# A nanobody against a bacterial zinc ribbon protein

The target is a putative zinc ribbon domain-containing protein from bacteria. Its site combines a short strand and neighbouring loops with helices rich in aromatic residues.

Target sequence: MGTKFCQSCGMPMIASEQFGKNENGSINEDYCSYCFQNGNFTQDYTMEEMIEHCAQFTDEFNKGNNTNYTKKEAIEEMKKFFPLLKRWQQQV

Starting nanobody: QWQLVESGGGLVQAGGSLRLSCTASGFTISSGLSGWYRQTAGNEREWVAFIDIFGKIYYADSVKGRFTISRDNAKNTVYLQMNSLKPEDTAVYYCATYRWPIFGRSEEYAYWGQGTPVTVSS

Predicted starting complex, target first:
């Protein structure tokens, strides 16, 4: 199995501390520590609120990929991707 | 082309120090999860230290307190300062970067350097 991705925000997870923790302290392999702690999501975001939060990093993405997305364009791309993540598949 | 080039490896006595460098070309090192793995002969690569896009730093337990990862965005470079080196730190060290895939199609998701050997003698 390759690199895991947070099923809430898409972040790649390598280091054990990047993974969220279940209530019993075990690693949750679906979610990152930014999104999931002590068996619970850290924010009660809707999918749209999470997309807007992640869009703050559009400039960093553009630098790394030699791209030129506006924040609006990045949001449109995330609207195609986020519905595929487990957290958001139960919200319409 | 998108490349990662490592440098700074070599032979050093136990207790000594080395500084590894990893310079990216064709992309910006800060846009992904970037850092270092190492591999000894006959074993799987093990992660050593990583910096995420938010700047949070992660160390493997075996190197905490001895190794320091840092990133210089102006030079497009990530560094691994290795202090108090032990013979068990002998390995080929690989720089790696993982893209955050939410901004488009992912034909190439992870980038790796070719590795830089580090030997720590007793």
């Amino acid at each position: 199995m390759g690199t895991k991705f947070c099923q809430s925000c898409g972040m790649p997870m390598i280091a054990s501390e990047q993974f969220g923790k279940n209530e019993n302290g075990s690693i949750n392999e679906d979610y990152c520590s930014y999104c999931f702690q002590n068996g619970n999501f850290t924010q009660d975001y809707t999918m749209e609120e999470m997309i807007e939060h992640c869009a703050q990093f559009t400039d960093e993405f553009n630098k790394g990929n030699n791209t030129n997305y506006t924040k609006k364009e990045a949001i449109e791309e995330m609207k195609k991707f986020f519905p595929l993540l487990k957290r958001w598949q139960q919200q319409v | 082309q998108w490349q990662l080039v490592e440098s700074g490896g070599g032979l050093v006595q136990a207790g000594g120090s080395l500084r590894l460098s990893c310079t990216a070309s064709g992309f910006t090192i800060s846009s992904g999860l970037s850092g270092w793995y190492r591999q000894t002969a006959g074993n799987e690569r093990e992660w050593v230290a990583f910096i995420d896009i938010f700047g949070k730093i992660y160390y493997a337990d075996s190197v905490k307190g001895r190794f320091t990862i840092s990133r210089d965005n102006a030079k497009n470079t990530v560094y691994l300062q290795m202090n108090s080196l032990k013979p068990e730190d002998t390995a080929v060290y690989y720089c790696a970067t993982y893209r955050w895939p939410i901004f488009g199609r992912s034909e190439e998701y992870a980038y790796w350097g070719q590795g830089t050997p580090v030997t720590v003698s007793s």

All structures and binding effects here come from computation, not experiment. Numbering is sequential along each chain rather than by an antibody scheme. Replacements are always in the binder, and the partners they touch are the target's. Each trial starts from the baseline, the best design so far.

## CDR3 and the target's aromatic residues

Trial 1 makes R99K and P101V. Binder R99 grazes target F5, P12 and N65, while P101 rests on F5 and F81. The pair is predicted to make the nanobody bind better, and both are kept. V101 retains proline's partners and adds G10, plausibly because valine has a backbone NH to offer the strand.

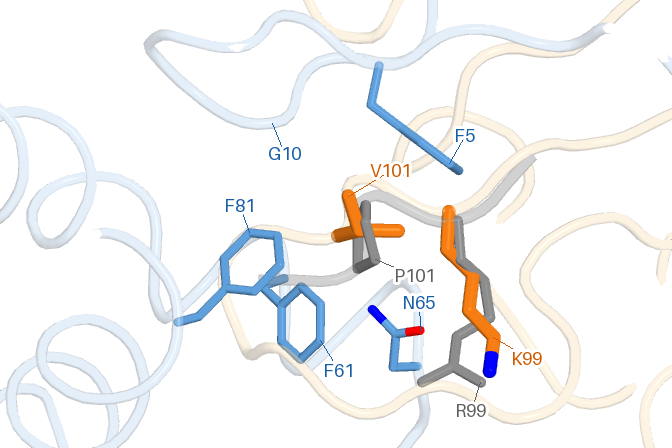
P101V and R99K near target F5, G10, N65 and F81, with old side chains gray, new ones orange and target residues blue. These views use one predicted model apiece and draw its polar contacts as dashes; a bond that most other predictions lack is treated as absent in the text.

Trial 2 combines I102L, F103Y and G104R. I102 touches target M78, F103 spans F61, Y69, A74, E77 and M78, and G104 skims F81. In the model this form outperforms the baseline and replaces it. L102 adds C54, F61 and F82, R104 lies against F81, and Y103 gives up A74 and M78. Better burial of leucine may contribute.

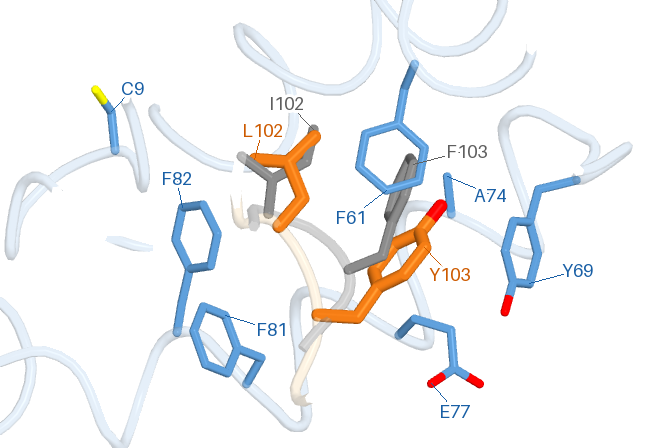
F103Y and I102L among target F61, Y69, E77 and F82.

Trial 3 tries V101M and R104M. Both old residues touch target F81, and V101 also meets F5 and forms a backbone hydrogen bond with G10. The change is predicted to be detrimental. M101 preserves valine's contacts, but M104 leaves F81 and only brushes N65, which may explain the loss.

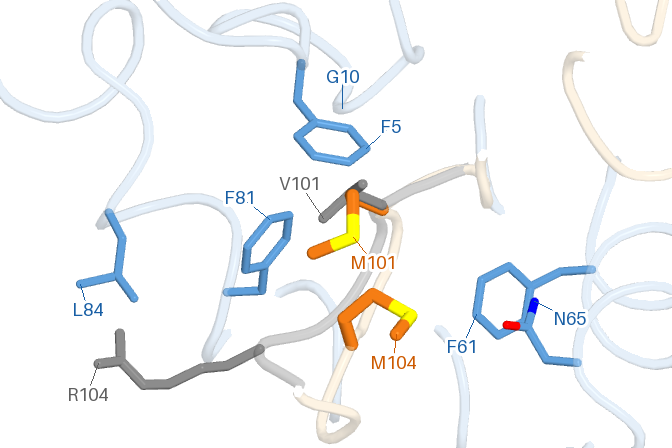
V101M and R104M near target F5, G10, N65 and F81.

## CDR1 and CDR2 around target I14

Trial 4 makes F50R, D52E and Y58F. F50 sits on target I14, D52 hydrogen-bonds to Y34, and Y58 covers A15, E17 and Q18. Computed affinity comes out far behind the baseline. No reliable pose emerges, though a charge against hydrophobic I14 is a reasonable suspect.

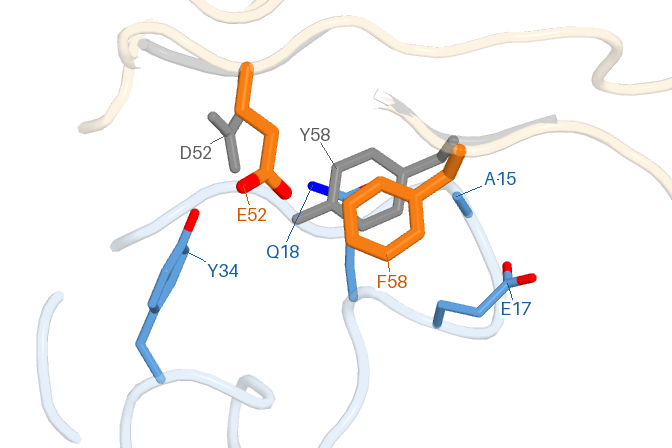
D52E and Y58F laid onto the earlier pose, beside target A15, E17, Q18 and Y34.

Trial 5 brings L33V, F50M and Y109H. L33 touches target P12, I14 and Q18, F50 shares I14, and Y109 has no stable partner. These replacements are expected to make the nanobody bind worse. M50 keeps I14 and H109 stays free, but V33 loses Q18, perhaps for lack of reach. Binder S31 and R104 also lose contacts.

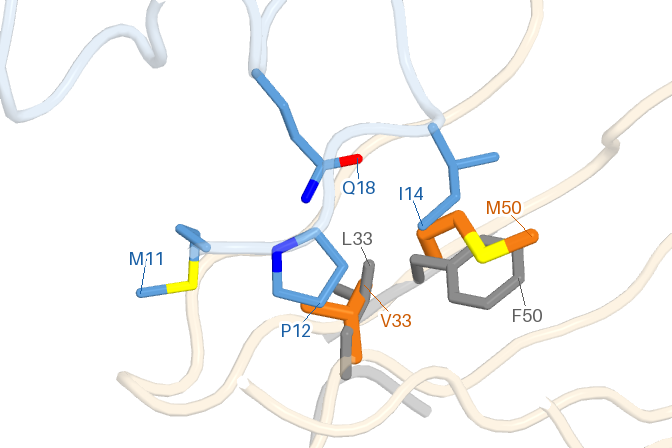
L33V and F50M against target P12, I14 and Q18.

## Along the target's strand

Trial 6 makes K99R, V101G and Y103F. K99 hydrogen-bonds to target N65, V101 holds F5, G10 and F81, and Y103 meets F61, Y69 and E77. The modelled form performs worse than the baseline. R99 keeps N65 and F103 gains partners, so the likelier cost is flexible G101, which loses both packing and the G10 backbone bond.

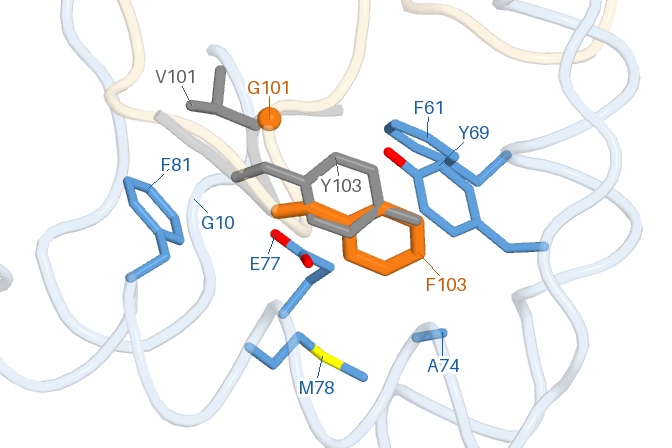
Y103F and V101G with target G10, F61, Y69 and F81.

Trial 7 combines G26S, W100V and A110S. W100 hydrogen-bonds to the target's C9 backbone and touches G10, M11, C54 and F57; G26 grazes N66, and A110 has no steady partner. The set is predicted to be beneficial and becomes the baseline. V100 contacts G10, M11 and F61, and the serines add no contacts. Several interactions disappear, including the C9 bond, so contacts alone do not explain the gain.

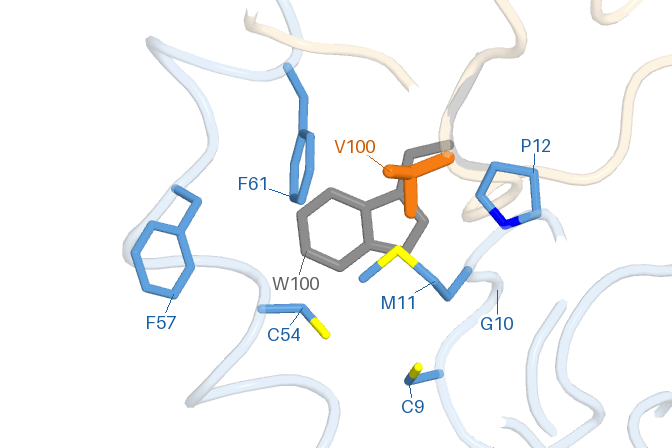
W100V beside target C9, G10, M11, F57 and F61.

Trial 8 pairs L33Y with V101A. L33 lies on target P12, I14 and Q18, and V101 on F5 and F81. Predicted affinity falls far behind the baseline, with no dependable pose. Tyrosine may crowd its site, alanine may underfill its own, or both.

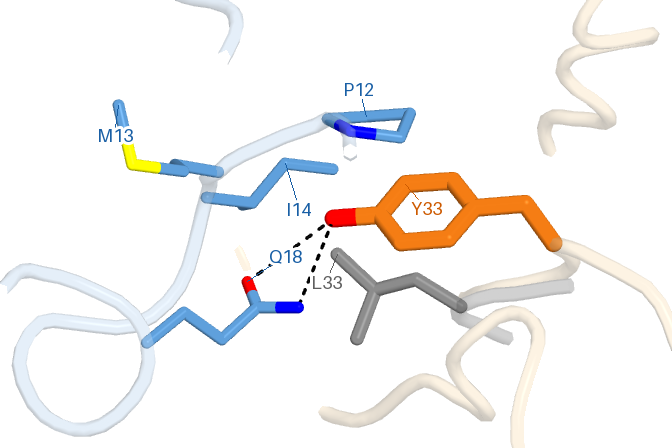
L33Y near target P12, M13, I14 and Q18.

Trial 9 makes S31N, K99Q and V100Y. S31 hydrogen-bonds to the target's E60 backbone, K99 touches N65, and V100 meets G10, M11 and F61. Together they make modelled binding far worse. Y100 bonds to the C9 backbone, but the pose shifts, and binder T28 and V101 lose their backbone bonds. N31 and Q99 also leave their old partners. The bulky ring may displace the loop.

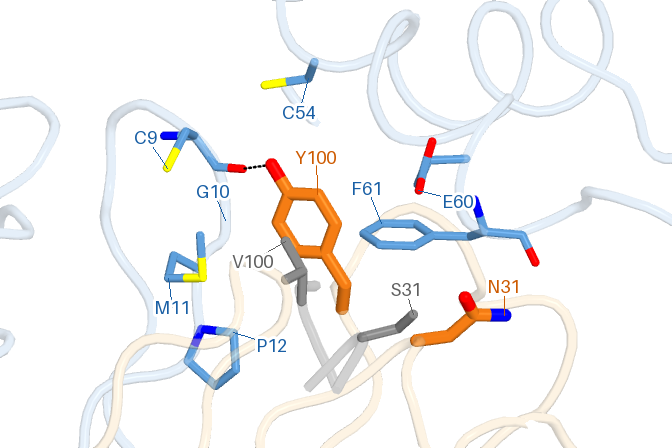
V100Y and S31N with target C9, G10, M11, E60 and F61.

## The helical face

Trial 10 tries S26G and Y103F. S26 skims target N66, while Y103 covers Y69, A74, E77 and M78. This form is predicted to perform worse than the baseline. F103 keeps those partners and adds F61, and G26 still grazes N66, leaving no clear structural explanation.

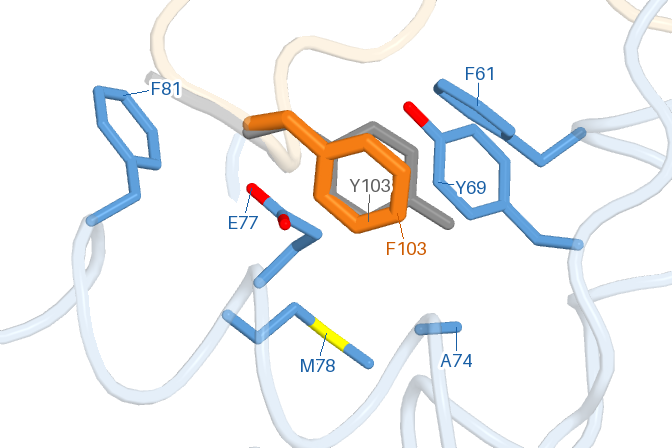
Y103F against target F61, Y69, A74, E77 and M78.

Trial 11 makes T28D and V101Y. T28 pairs backbones with target K63, and V101 does so with G10 while touching F5 and F81. The prediction is strongly detrimental. D28 keeps its contacts, whereas Y101 moves to C54 and M78, suggesting that the ring does not fit valine's niche.

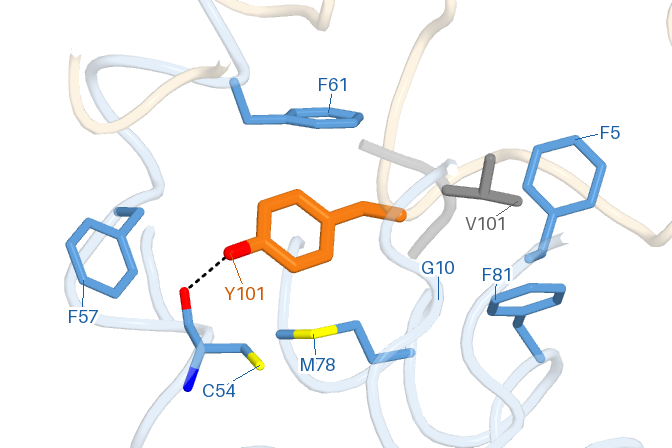
V101Y among target F5, G10, C54, M78 and F81.

Trial 12 pairs K99A with L102E. K99 rests on target N65, and L102 on F61, M78 and F82. Computed affinity trails the baseline badly, and no trustworthy pose is found. Burying a carboxylate among those hydrophobic residues would probably be costly.

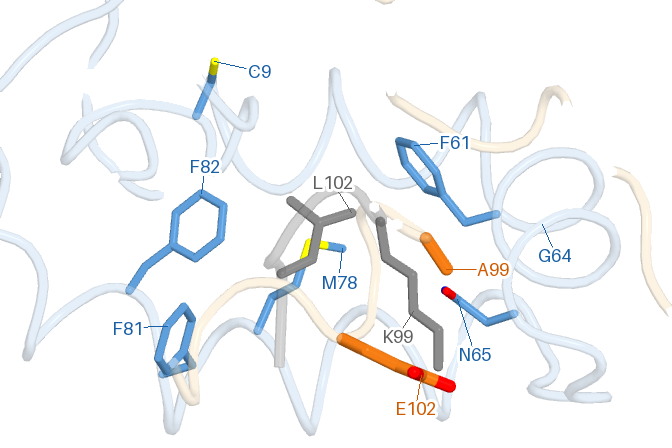
L102E and K99A laid onto the earlier pose, near target F61, N65, M78 and F82.

Trial 13 combines S26G, L102Y and Y103L. S26 brushes target N66, L102 meets F61, M78 and F82, and Y103 covers Y69, A74, E77 and M78. The set is predicted to make binding far worse. Y102 trades F61 for C9 and G10, and L103 has no lasting contact, so the loop apparently loses part of its helical support.

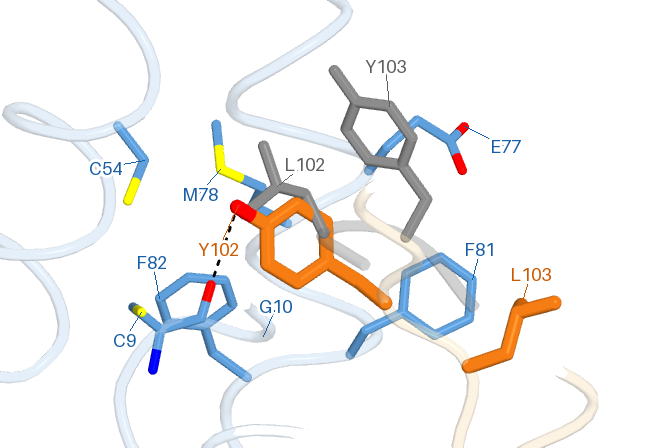
L102Y and Y103L near target C9, G10, E77, M78 and F82.

Trial 14 makes V100W, L102I and S106R. V100 touches target G10, M11 and F61, L102 touches F61, M78 and F82, and S106 has no stable partner. In the model this form underperforms the baseline. W100 gains contacts, including the C9 bond, and R106 stays free. I102 loses F82, which may matter more than tryptophan's extra surface.

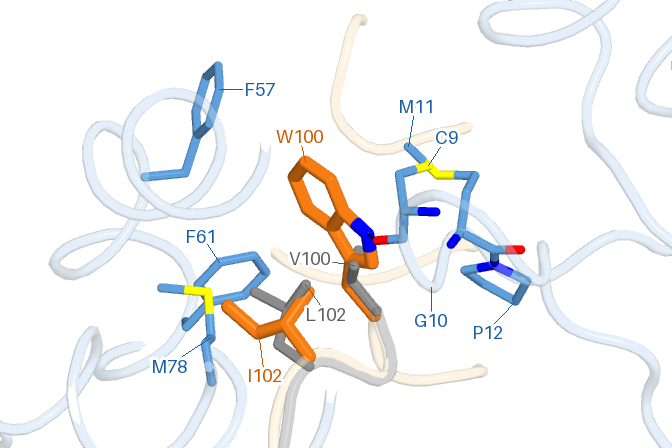
V100W and L102I with target C9, M11, F57, F61 and M78.

## Where CDR2 and CDR3 meet the target

Trial 15 tries F50V and Y111T. F50 sits on target I14, and Y111 lightly touches G64 and N65. The pair is predicted to be highly detrimental. V50 still reaches I14, but T111 loses touch, the pose shifts, and binder F27 and T28 release G64 and K63. One or both rings may help set the docking angle.

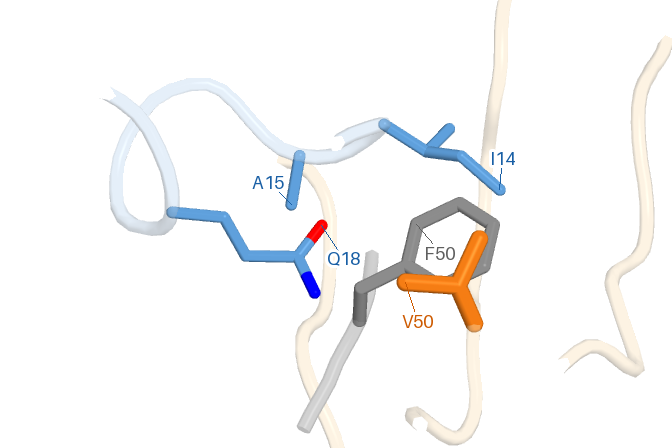
F50V beside target I14, A15 and Q18.

Trial 16 makes I53L, V101P and L102I. I53 touches target M11, V101 holds F5, G10 and F81, and L102 meets F61, M78 and F82. Predicted affinity comes out far behind the baseline. L53 hardly reaches M11, P101 lacks the G10 backbone bond, and I102 retains only F61. These losses probably compound.

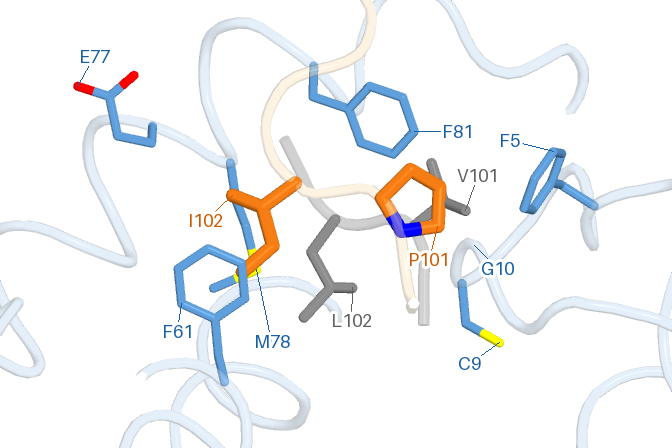
L102I and V101P among target F5, G10, F61, M78 and F81.

## The whole interface

The best design is that of trial 7, predicted to bind far better than the start. It carries G26S, R99K, W100V, P101V, I102L, F103Y, G104R and A110S.

Final sequence: QWQLVESGGGLVQAGGSLRLSCTASSFTISSGLSGWYRQTAGNEREWVAFIDIFGKIYYADSVKGRFTISRDNAKNTVYLQMNSLKPEDTAVYYCATYKVVLYRRSEEYSYWGQGTPVTVSS

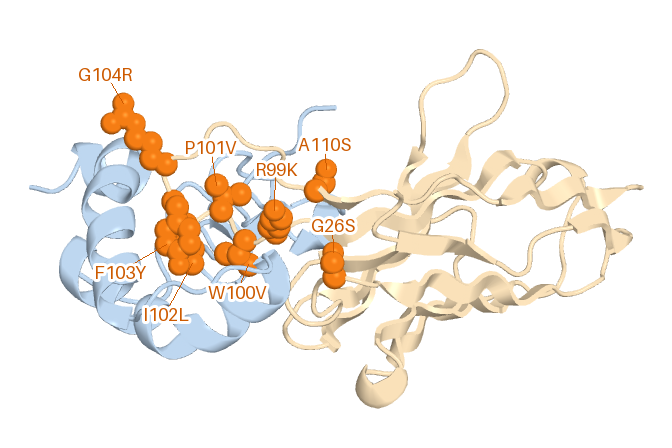
The final complex, with the target pale blue, the binder pale orange and side chains that differ from the start as orange spheres.

Since no replacement is tested alone, preferences at single positions remain inferences. In CDR3, the predictions favor compact hydrophobic residues followed by an aromatic: valine at 100 against target G10, M11 and F61; valine at 101, touching F5 and F81 with its backbone bonded to G10; leucine at 102, reaching F61, M78 and F82; and tyrosine at 103 across Y69, A74, E77 and M78.

Elsewhere, they favor keeping binder K99 on target N65, hydrophobic L33 and F50 around I14, and small, polar S31 at the E60 backbone. Binder D52 and Y58 supply further contacts, as do the untested aromatics W47, F54 and Y98.

The predictions argue against charge at binder positions 50 and 102, large rings at 33 and 100 through 102, and proline or very small residues at 101. Side chains that fit while preserving the backbone pairing appear to count for more than added contacts.